# Designing a minibinder for a YhcG N-terminal domain-containing protein

The target is a YhcG N-terminal domain-containing protein from unclassified Deltaproteobacteria.

Target sequence: MSDLATSPDYRAFLAELKARVRHAQLRAALSVNQEMILLYWSIGQDIRAQQAALGWGSKVIPLLAQYLRVAFPDMRGFSERNLRFMRQFAEVWPDPAIVKQLVSQLRLWG

Starting binder: MTKEELEKQLEKMLKIVKKKLGLSEDVYEILKNMAYAIAEAYDKGYIPEEKIPYAIMGLLILAKILQ

None of these binders has been made or tested, so every structure and binding effect described is a prediction.

## M34V/K64F

How does M34V/K64F compare with the starting binder, the first baseline?

The binder's Met34 rests against the target's Trp93, Leu102, Val103 and Leu106, and its Lys64 against Phe85. Predicted affinity decreases, and no reliable binding pose emerges. Valine may be too short for that hydrophobic patch, but either substitution could be responsible.

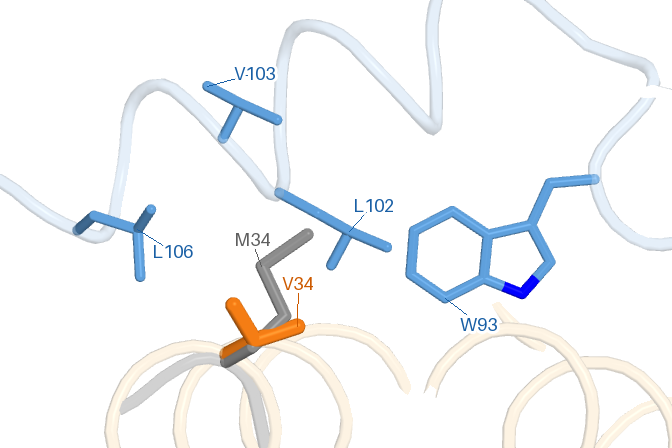
M34V near the target's Trp93, Leu102, Val103 and Leu106, with the old side chain gray, the new one orange and target residues blue. These views use one predicted model apiece and draw its polar contacts as dashes; a bond that most other predictions lack is treated as absent in the text.

## D26N

What does D26N do?

The binder's Asp26 has no stable contact with the target. Predicted affinity increases greatly, and this mutant becomes the baseline. Asn26 makes no lasting contact either, though the binder's Lys64 gains a backbone hydrogen bond with the target's Arg81. Removing a negative charge may help, but the contacts do not explain so large a gain.

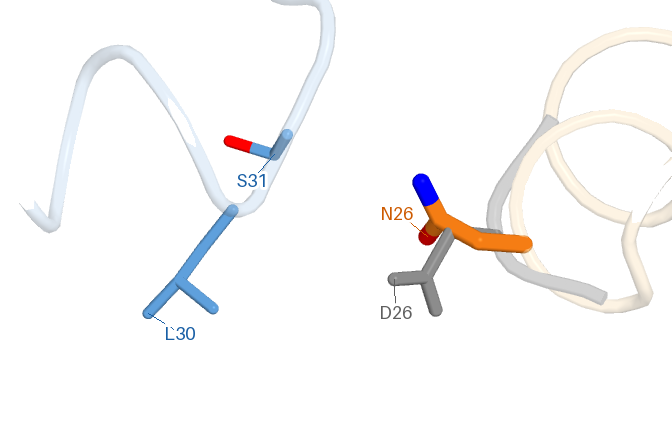
D26N with the target's Leu30 and Ser31.

## G58A

What happens when G58A adds a methyl group?

The binder's Gly58 just grazes the target's Phe89, Val92 and Trp93. The substitution is predicted to impair binding severely, leaving no dependable pose. The helix probably lies too close to the target here to accommodate a side chain.

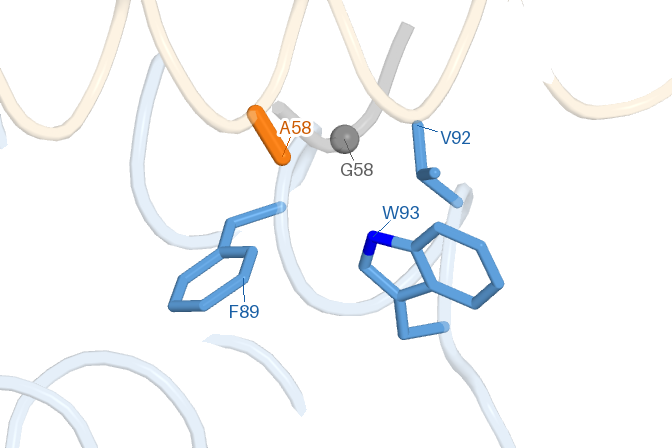
G58A with the target's Phe89, Val92 and Trp93.

## E40Q

What is the effect of E40Q?

The binder's Glu40 only brushes the target's Gln105. Predicted affinity is essentially unchanged, so the baseline stays. Gln40 makes the same faint contact, suggesting that the charge matters little here.

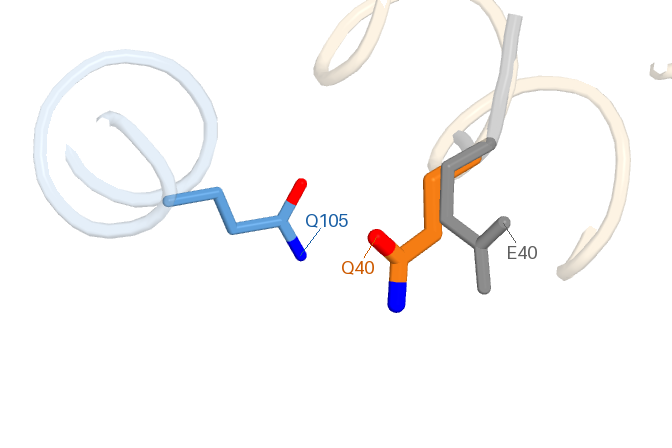
E40Q with the target's Gln105.

## I61N/K64L/I65N

How does I61N/K64L/I65N fare?

The binder's Ile61 lies against the target's Phe85, Gln88, Phe89 and Val92, and Ile65 against Tyr40, Phe85, Met86 and Phe89. Its Lys64 touches Phe85 and has the backbone hydrogen bond with Arg81. The mutant comes out far behind in the prediction, with no credible pose. Polar asparagines likely suit this aromatic surface poorly, although the loss of lysine may contribute too.

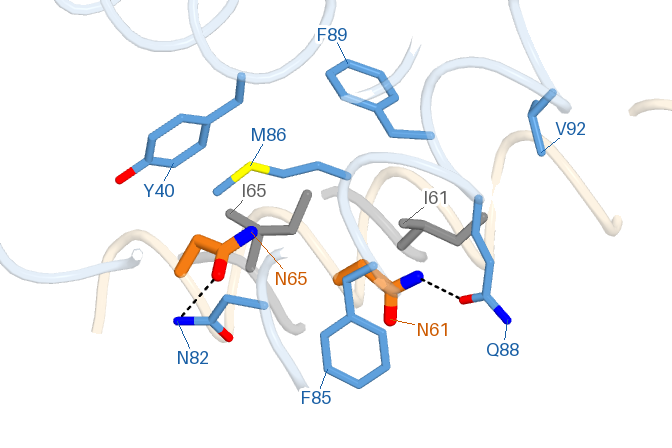
I65N and I61N with the target's Tyr40, Phe85, Met86, Phe89 and Val92.

## A37L/A41L/Q67E

What follows from A37L/A41L/Q67E?

The binder's Ala37 sits against the target's Leu102 and Gln105, Ala41 skims Leu102, and Gln67 hydrogen-bonds to Arg81. Predicted affinity is much lower, and the binder has no well-defined placement. The leucines may crowd the target's helix, though their effects cannot be separated from that of the glutamate.

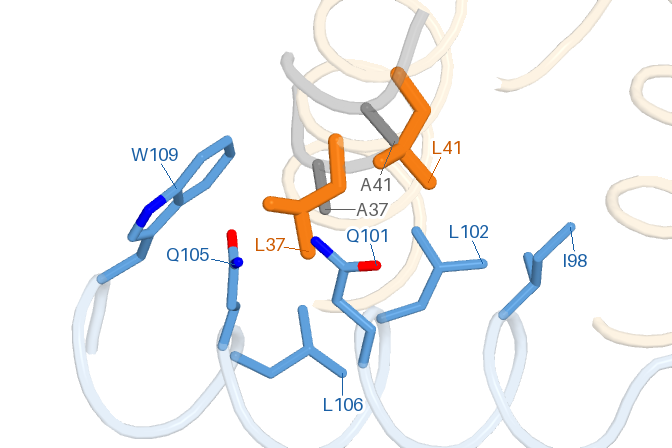
A37L and A41L with the target's Gln101, Leu102, Gln105 and Leu106.

## A55K

What does A55K change?

The binder's Ala55 forms a backbone hydrogen bond with the target's Trp93. This substitution is expected to reduce affinity sharply. The pose shifts and Lys55 finds no stable partner. The binder's Met34 loses the target's Trp93 and Leu102, and its Ile38 also loses Leu102. A charge beside this hydrophobic patch is a plausible cause.

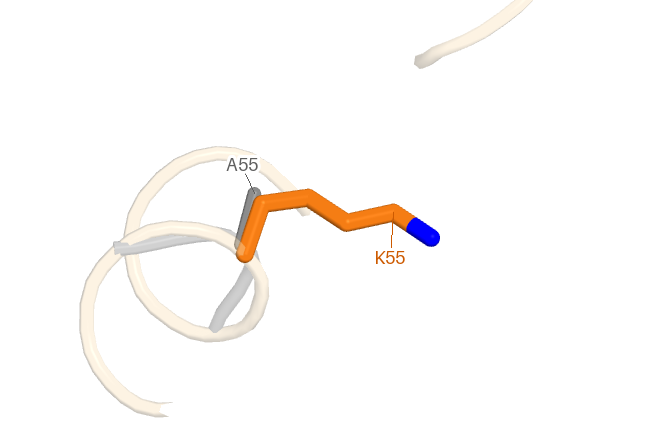
A55K, with no target residue near enough to be drawn.

## N33R/L66M

How does N33R/L66M compare with the baseline?

The binder's Asn33 leans on the target's Trp109, while Leu66 hardly reaches Tyr40. The pair is predicted to improve binding and is carried forward. Arg33 lies along the target's Leu30, Leu106 and Trp109 and hydrogen-bonds to the backbone of Leu106 and Trp109. Met66 meets the target's Ile37, while the bond between the binder's Lys64 and Arg81 disappears. Arginine's long stem and hydrogen-donating tip seem suited to this spot, but methionine may share the credit.

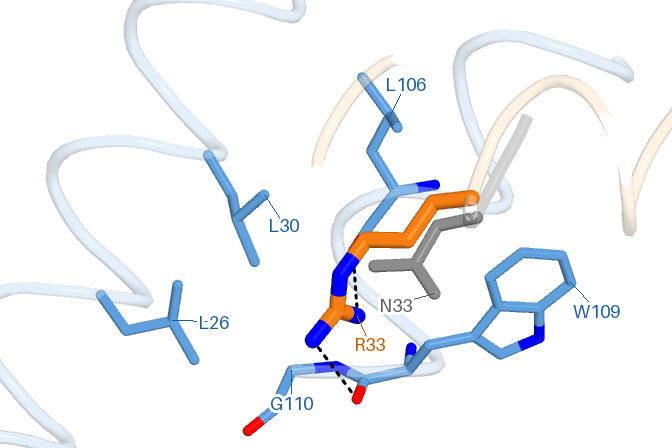
N33R with the target's Leu26, Leu30, Leu106, Trp109 and Gly110.

## K64Y

What happens with K64Y?

The binder's Lys64 rests on the target's Phe85. Predicted affinity decreases steeply, and no trustworthy pose remains. An aromatic neighbor evidently does not guarantee that another ring will fit. Lysine's flexibility or charge may be what counts.

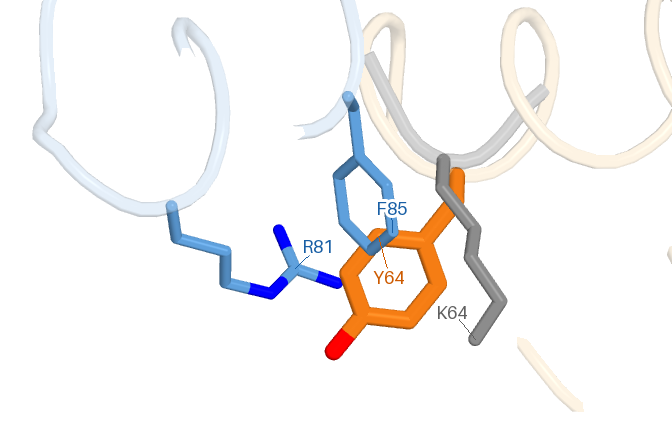
K64Y with the target's Arg81 and Phe85.

## I61Y

How does the prediction respond to I61Y?

The binder's Ile61 nestles among the target's Phe85, Gln88, Phe89 and Val92. The mutant comes out far behind in the prediction. In a shifted pose, Tyr61 keeps those neighbors except Phe89, and the binder's Arg33 comes away from the target's Trp109. The ring is probably too bulky to settle where isoleucine does.

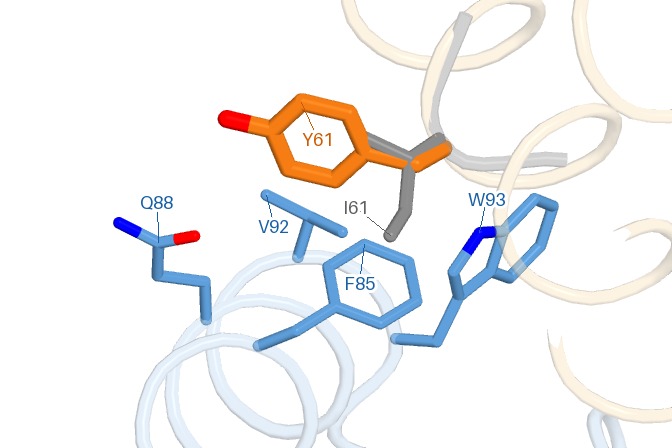
I61Y with the target's Phe85, Gln88, Val92 and Trp93.

## M34F

What is the result of M34F?

The binder's Met34 contacts the target's Trp93, Leu102, Val103 and Leu106. Phenylalanine is predicted to impair binding greatly. It touches the same residues, but the binder's Ala55 loses its backbone hydrogen bond with Trp93, and Met66 loses the target's Ile37. The rigid ring may prop the surfaces apart, costing contacts elsewhere.

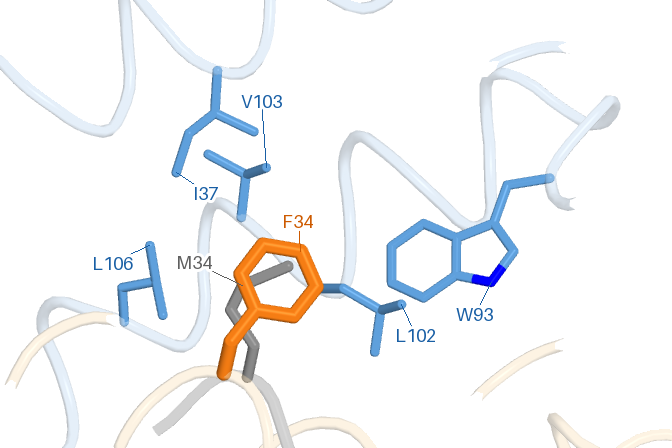
M34F with the target's Ile37, Trp93, Leu102, Val103 and Leu106.

## Y36F

What happens when Y36F removes a hydroxyl group?

The binder's Tyr36 lies against the target's Trp109. Predicted affinity stays about level, and tyrosine is retained. Phe36 has no consistent contact, while the binder's Ile47 picks up the target's Ile98. Either these changes offset each other or neither matters much.

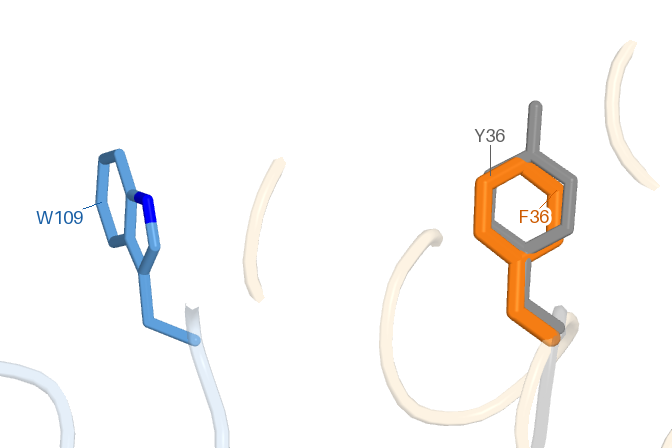
Y36F with the target's Trp109.

## I30T/L59E

How does I30T/L59E perform?

The binder's Ile30 touches the target's Asn33 and Leu106, and Leu59 sits just within reach of Trp93. Predicted affinity is far lower, with no convincing pose. Both substitutions add polarity, and glutamate's charge near the tryptophan is a likely problem, though it is not tested alone.

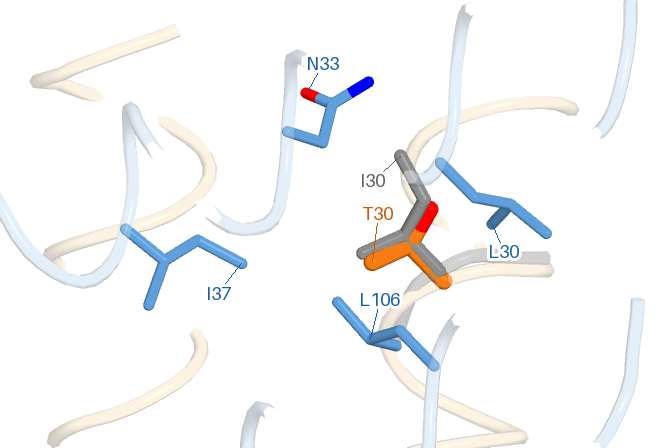
I30T with the target's Leu30, Asn33, Ile37 and Leu106.

## R33K

What difference does R33K make?

The binder's Arg33 contacts the target's Leu30, Leu106 and Trp109 and hydrogen-bonds to the backbone of the latter two. The swap is expected to reduce affinity. Lys33 still touches Leu30 and Trp109 but loses Leu106 and the hydrogen bonds. In this baseline, positive charge alone apparently cannot replace arginine's broad guanidinium group.

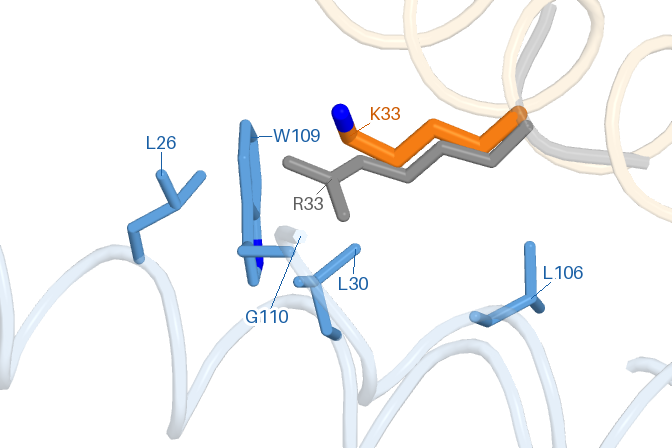
R33K with the target's Leu26, Leu30, Leu106, Trp109 and Gly110.

## K64T

What does K64T do?

The binder's Lys64 has the target's Phe85 as its partner. Predicted affinity decreases substantially. Thr64 keeps that contact, yet the binder's Tyr54 and Ala55 lose their backbone hydrogen bonds with the target's Trp93. Every mutant lacking Lys64 has fallen behind, which suggests that its long, charged side chain helps seat the helix, though the contacts do not show how.

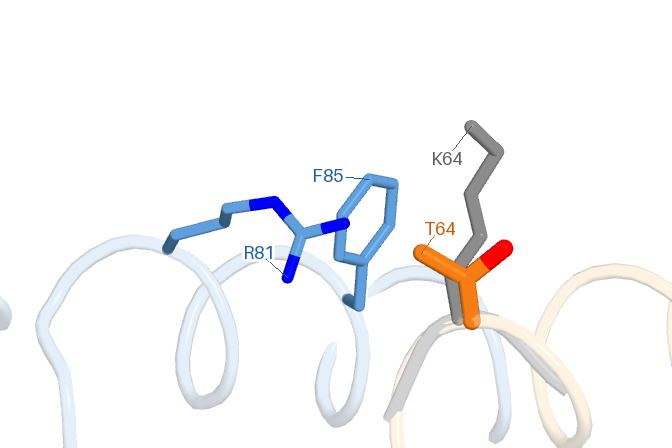
K64T with the target's Arg81 and Phe85.

## R33L/G58F/L62V

Where does R33L/G58F/L62V stand against the baseline?

The binder's Arg33 engages the target's Leu30, Leu106 and Trp109, Gly58 lies close to Phe89, Val92 and Trp93, and Leu62 meets Ile37 and Phe89. The mutant comes out far behind in the prediction and binds in a different modelled pose. Leu33 and Val62 have no stable contacts, and Phe58 only grazes the target's Phe85. Crowding at position 58 would fit the G58A result, but any of the substitutions could contribute.

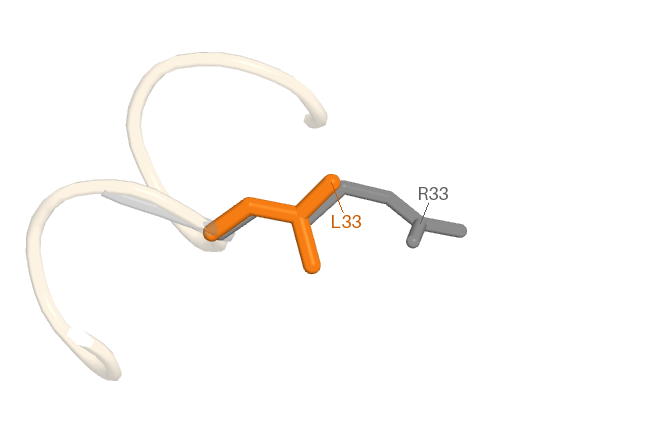
R33L, with no target residue near enough to be drawn.

## A41N

What is the effect of A41N?

The binder's Ala41 makes only glancing contact with the target's Leu102. Asparagine is expected to enhance affinity and joins the baseline. Asn41 rests on Leu102 and hydrogen-bonds to the target's Gln101 and Gln105. Its small amide probably suits this polar rim because it can pair with the glutamines, which the leucine tried earlier cannot do.

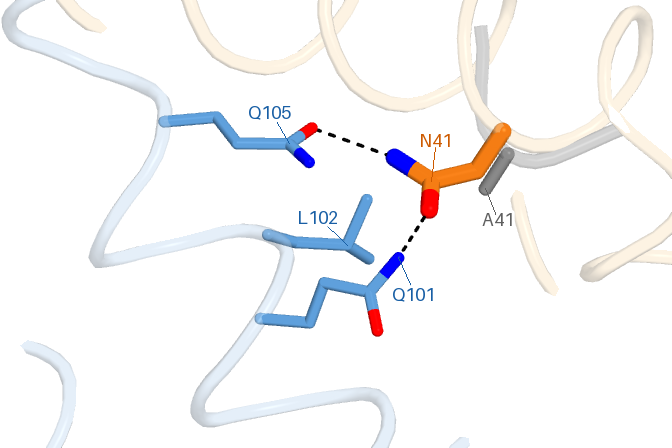
A41N with the target's Gln101, Leu102 and Gln105.

## I30T/M34L/A55M

How does I30T/M34L/A55M turn out?

The binder's Ile30 touches the target's Asn33, and Met34 contacts Trp93, Leu102, Val103 and Leu106. Its Ala55 has the backbone hydrogen bond with Trp93. Predicted affinity is higher, making this the new baseline.

Thr30 hydrogen-bonds to the target's Asn33 and touches Leu106, while Leu34 keeps only Leu102 and Leu106. Met55 retains the backbone bond and now presses on Trp93, as does the binder's Leu59. The binder's Arg33 trades its bond to the target's Trp109 backbone for one to Leu108, and its Tyr36 and Glu40 lose contact with Trp109.

Uncharged methionine may cover the tryptophan in a way lysine could not, but no single substitution can be credited. Since I30T is accommodated here, L59E looks the likelier cause of that earlier pair's setback.

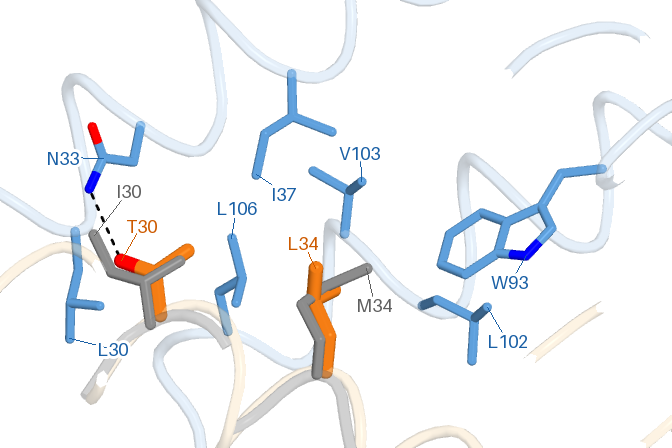
M34L and I30T with the target's Asn33, Trp93, Leu102, Val103 and Leu106.

## R33K

What does R33K do in this baseline?

The binder's Arg33 now lies against the target's Leu30, Leu106 and Trp109, with hydrogen bonds to the backbone of Leu106 and Leu108. Predicted affinity hardly changes, and arginine stays. Lys33 keeps only Leu30, so the contacts do not explain the tolerance. The intervening substitutions may have made the interface less dependent on arginine.

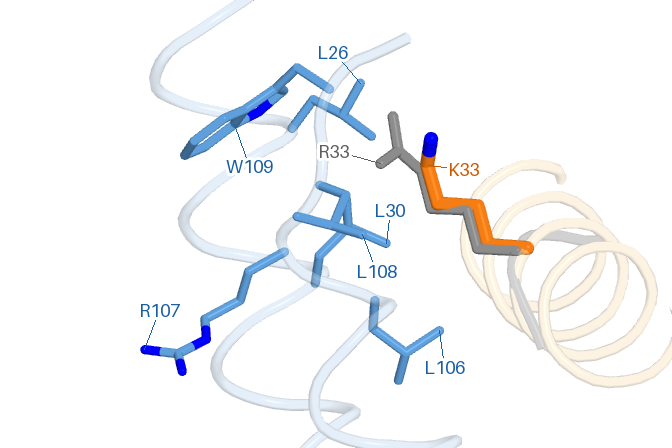
R33K with the target's Leu26, Leu30, Leu106, Arg107, Leu108 and Trp109.

## What this target wants from a binder

The best design is D26N/I30T/N33R/M34L/A41N/A55M/L66M. Its interface is modelled with confidence, and its predicted affinity is far higher than that of the starting binder.

Final binder: MTKEELEKQLEKMLKIVKKKLGLSENVYETLKRLAYAIAENYDKGYIPEEKIPYMIMGLLILAKIMQ

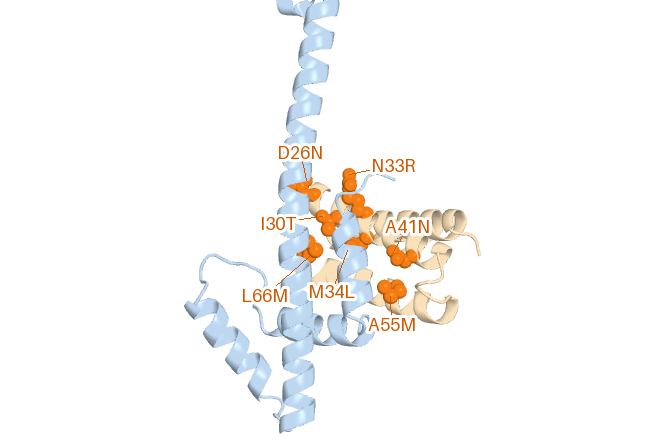
The final complex, with the target pale blue, the binder pale orange and side chains that differ from the start as orange spheres.

On the binder's third helix, the predictions favor aliphatic Ile61, Leu62 and Ile65 against the target's surface around Phe85 and Phe89, with glycine at 58 and lysine at 64. Uncharged, hydrophobic residues at 55 and 59 suit the target's Trp93, which also forms backbone hydrogen bonds with binder positions 54 and 55. Met66 reaches the target's Ile37.

On the second helix, they favor leucine or methionine at 34, with Ala37 and Ile38 alongside, facing the patch around the target's Leu102. Polar partners fit at the edges: the binder's Asn41 for the target's Gln105, Thr30 for the target's Asn33, and Arg33 for the backbone near Leu106, although lysine does about as well there in the final design. Asparagine is strongly preferred to aspartate at 26, for reasons the contacts leave open.

The predictions argue against a side chain at 58, aromatic rings at 34, 61 or 64, threonine at 64 and lysine at 55. On the weaker evidence of combined substitutions, they also discourage glutamate at 59, asparagines at 61 and 65, and leucines at 37 and 41.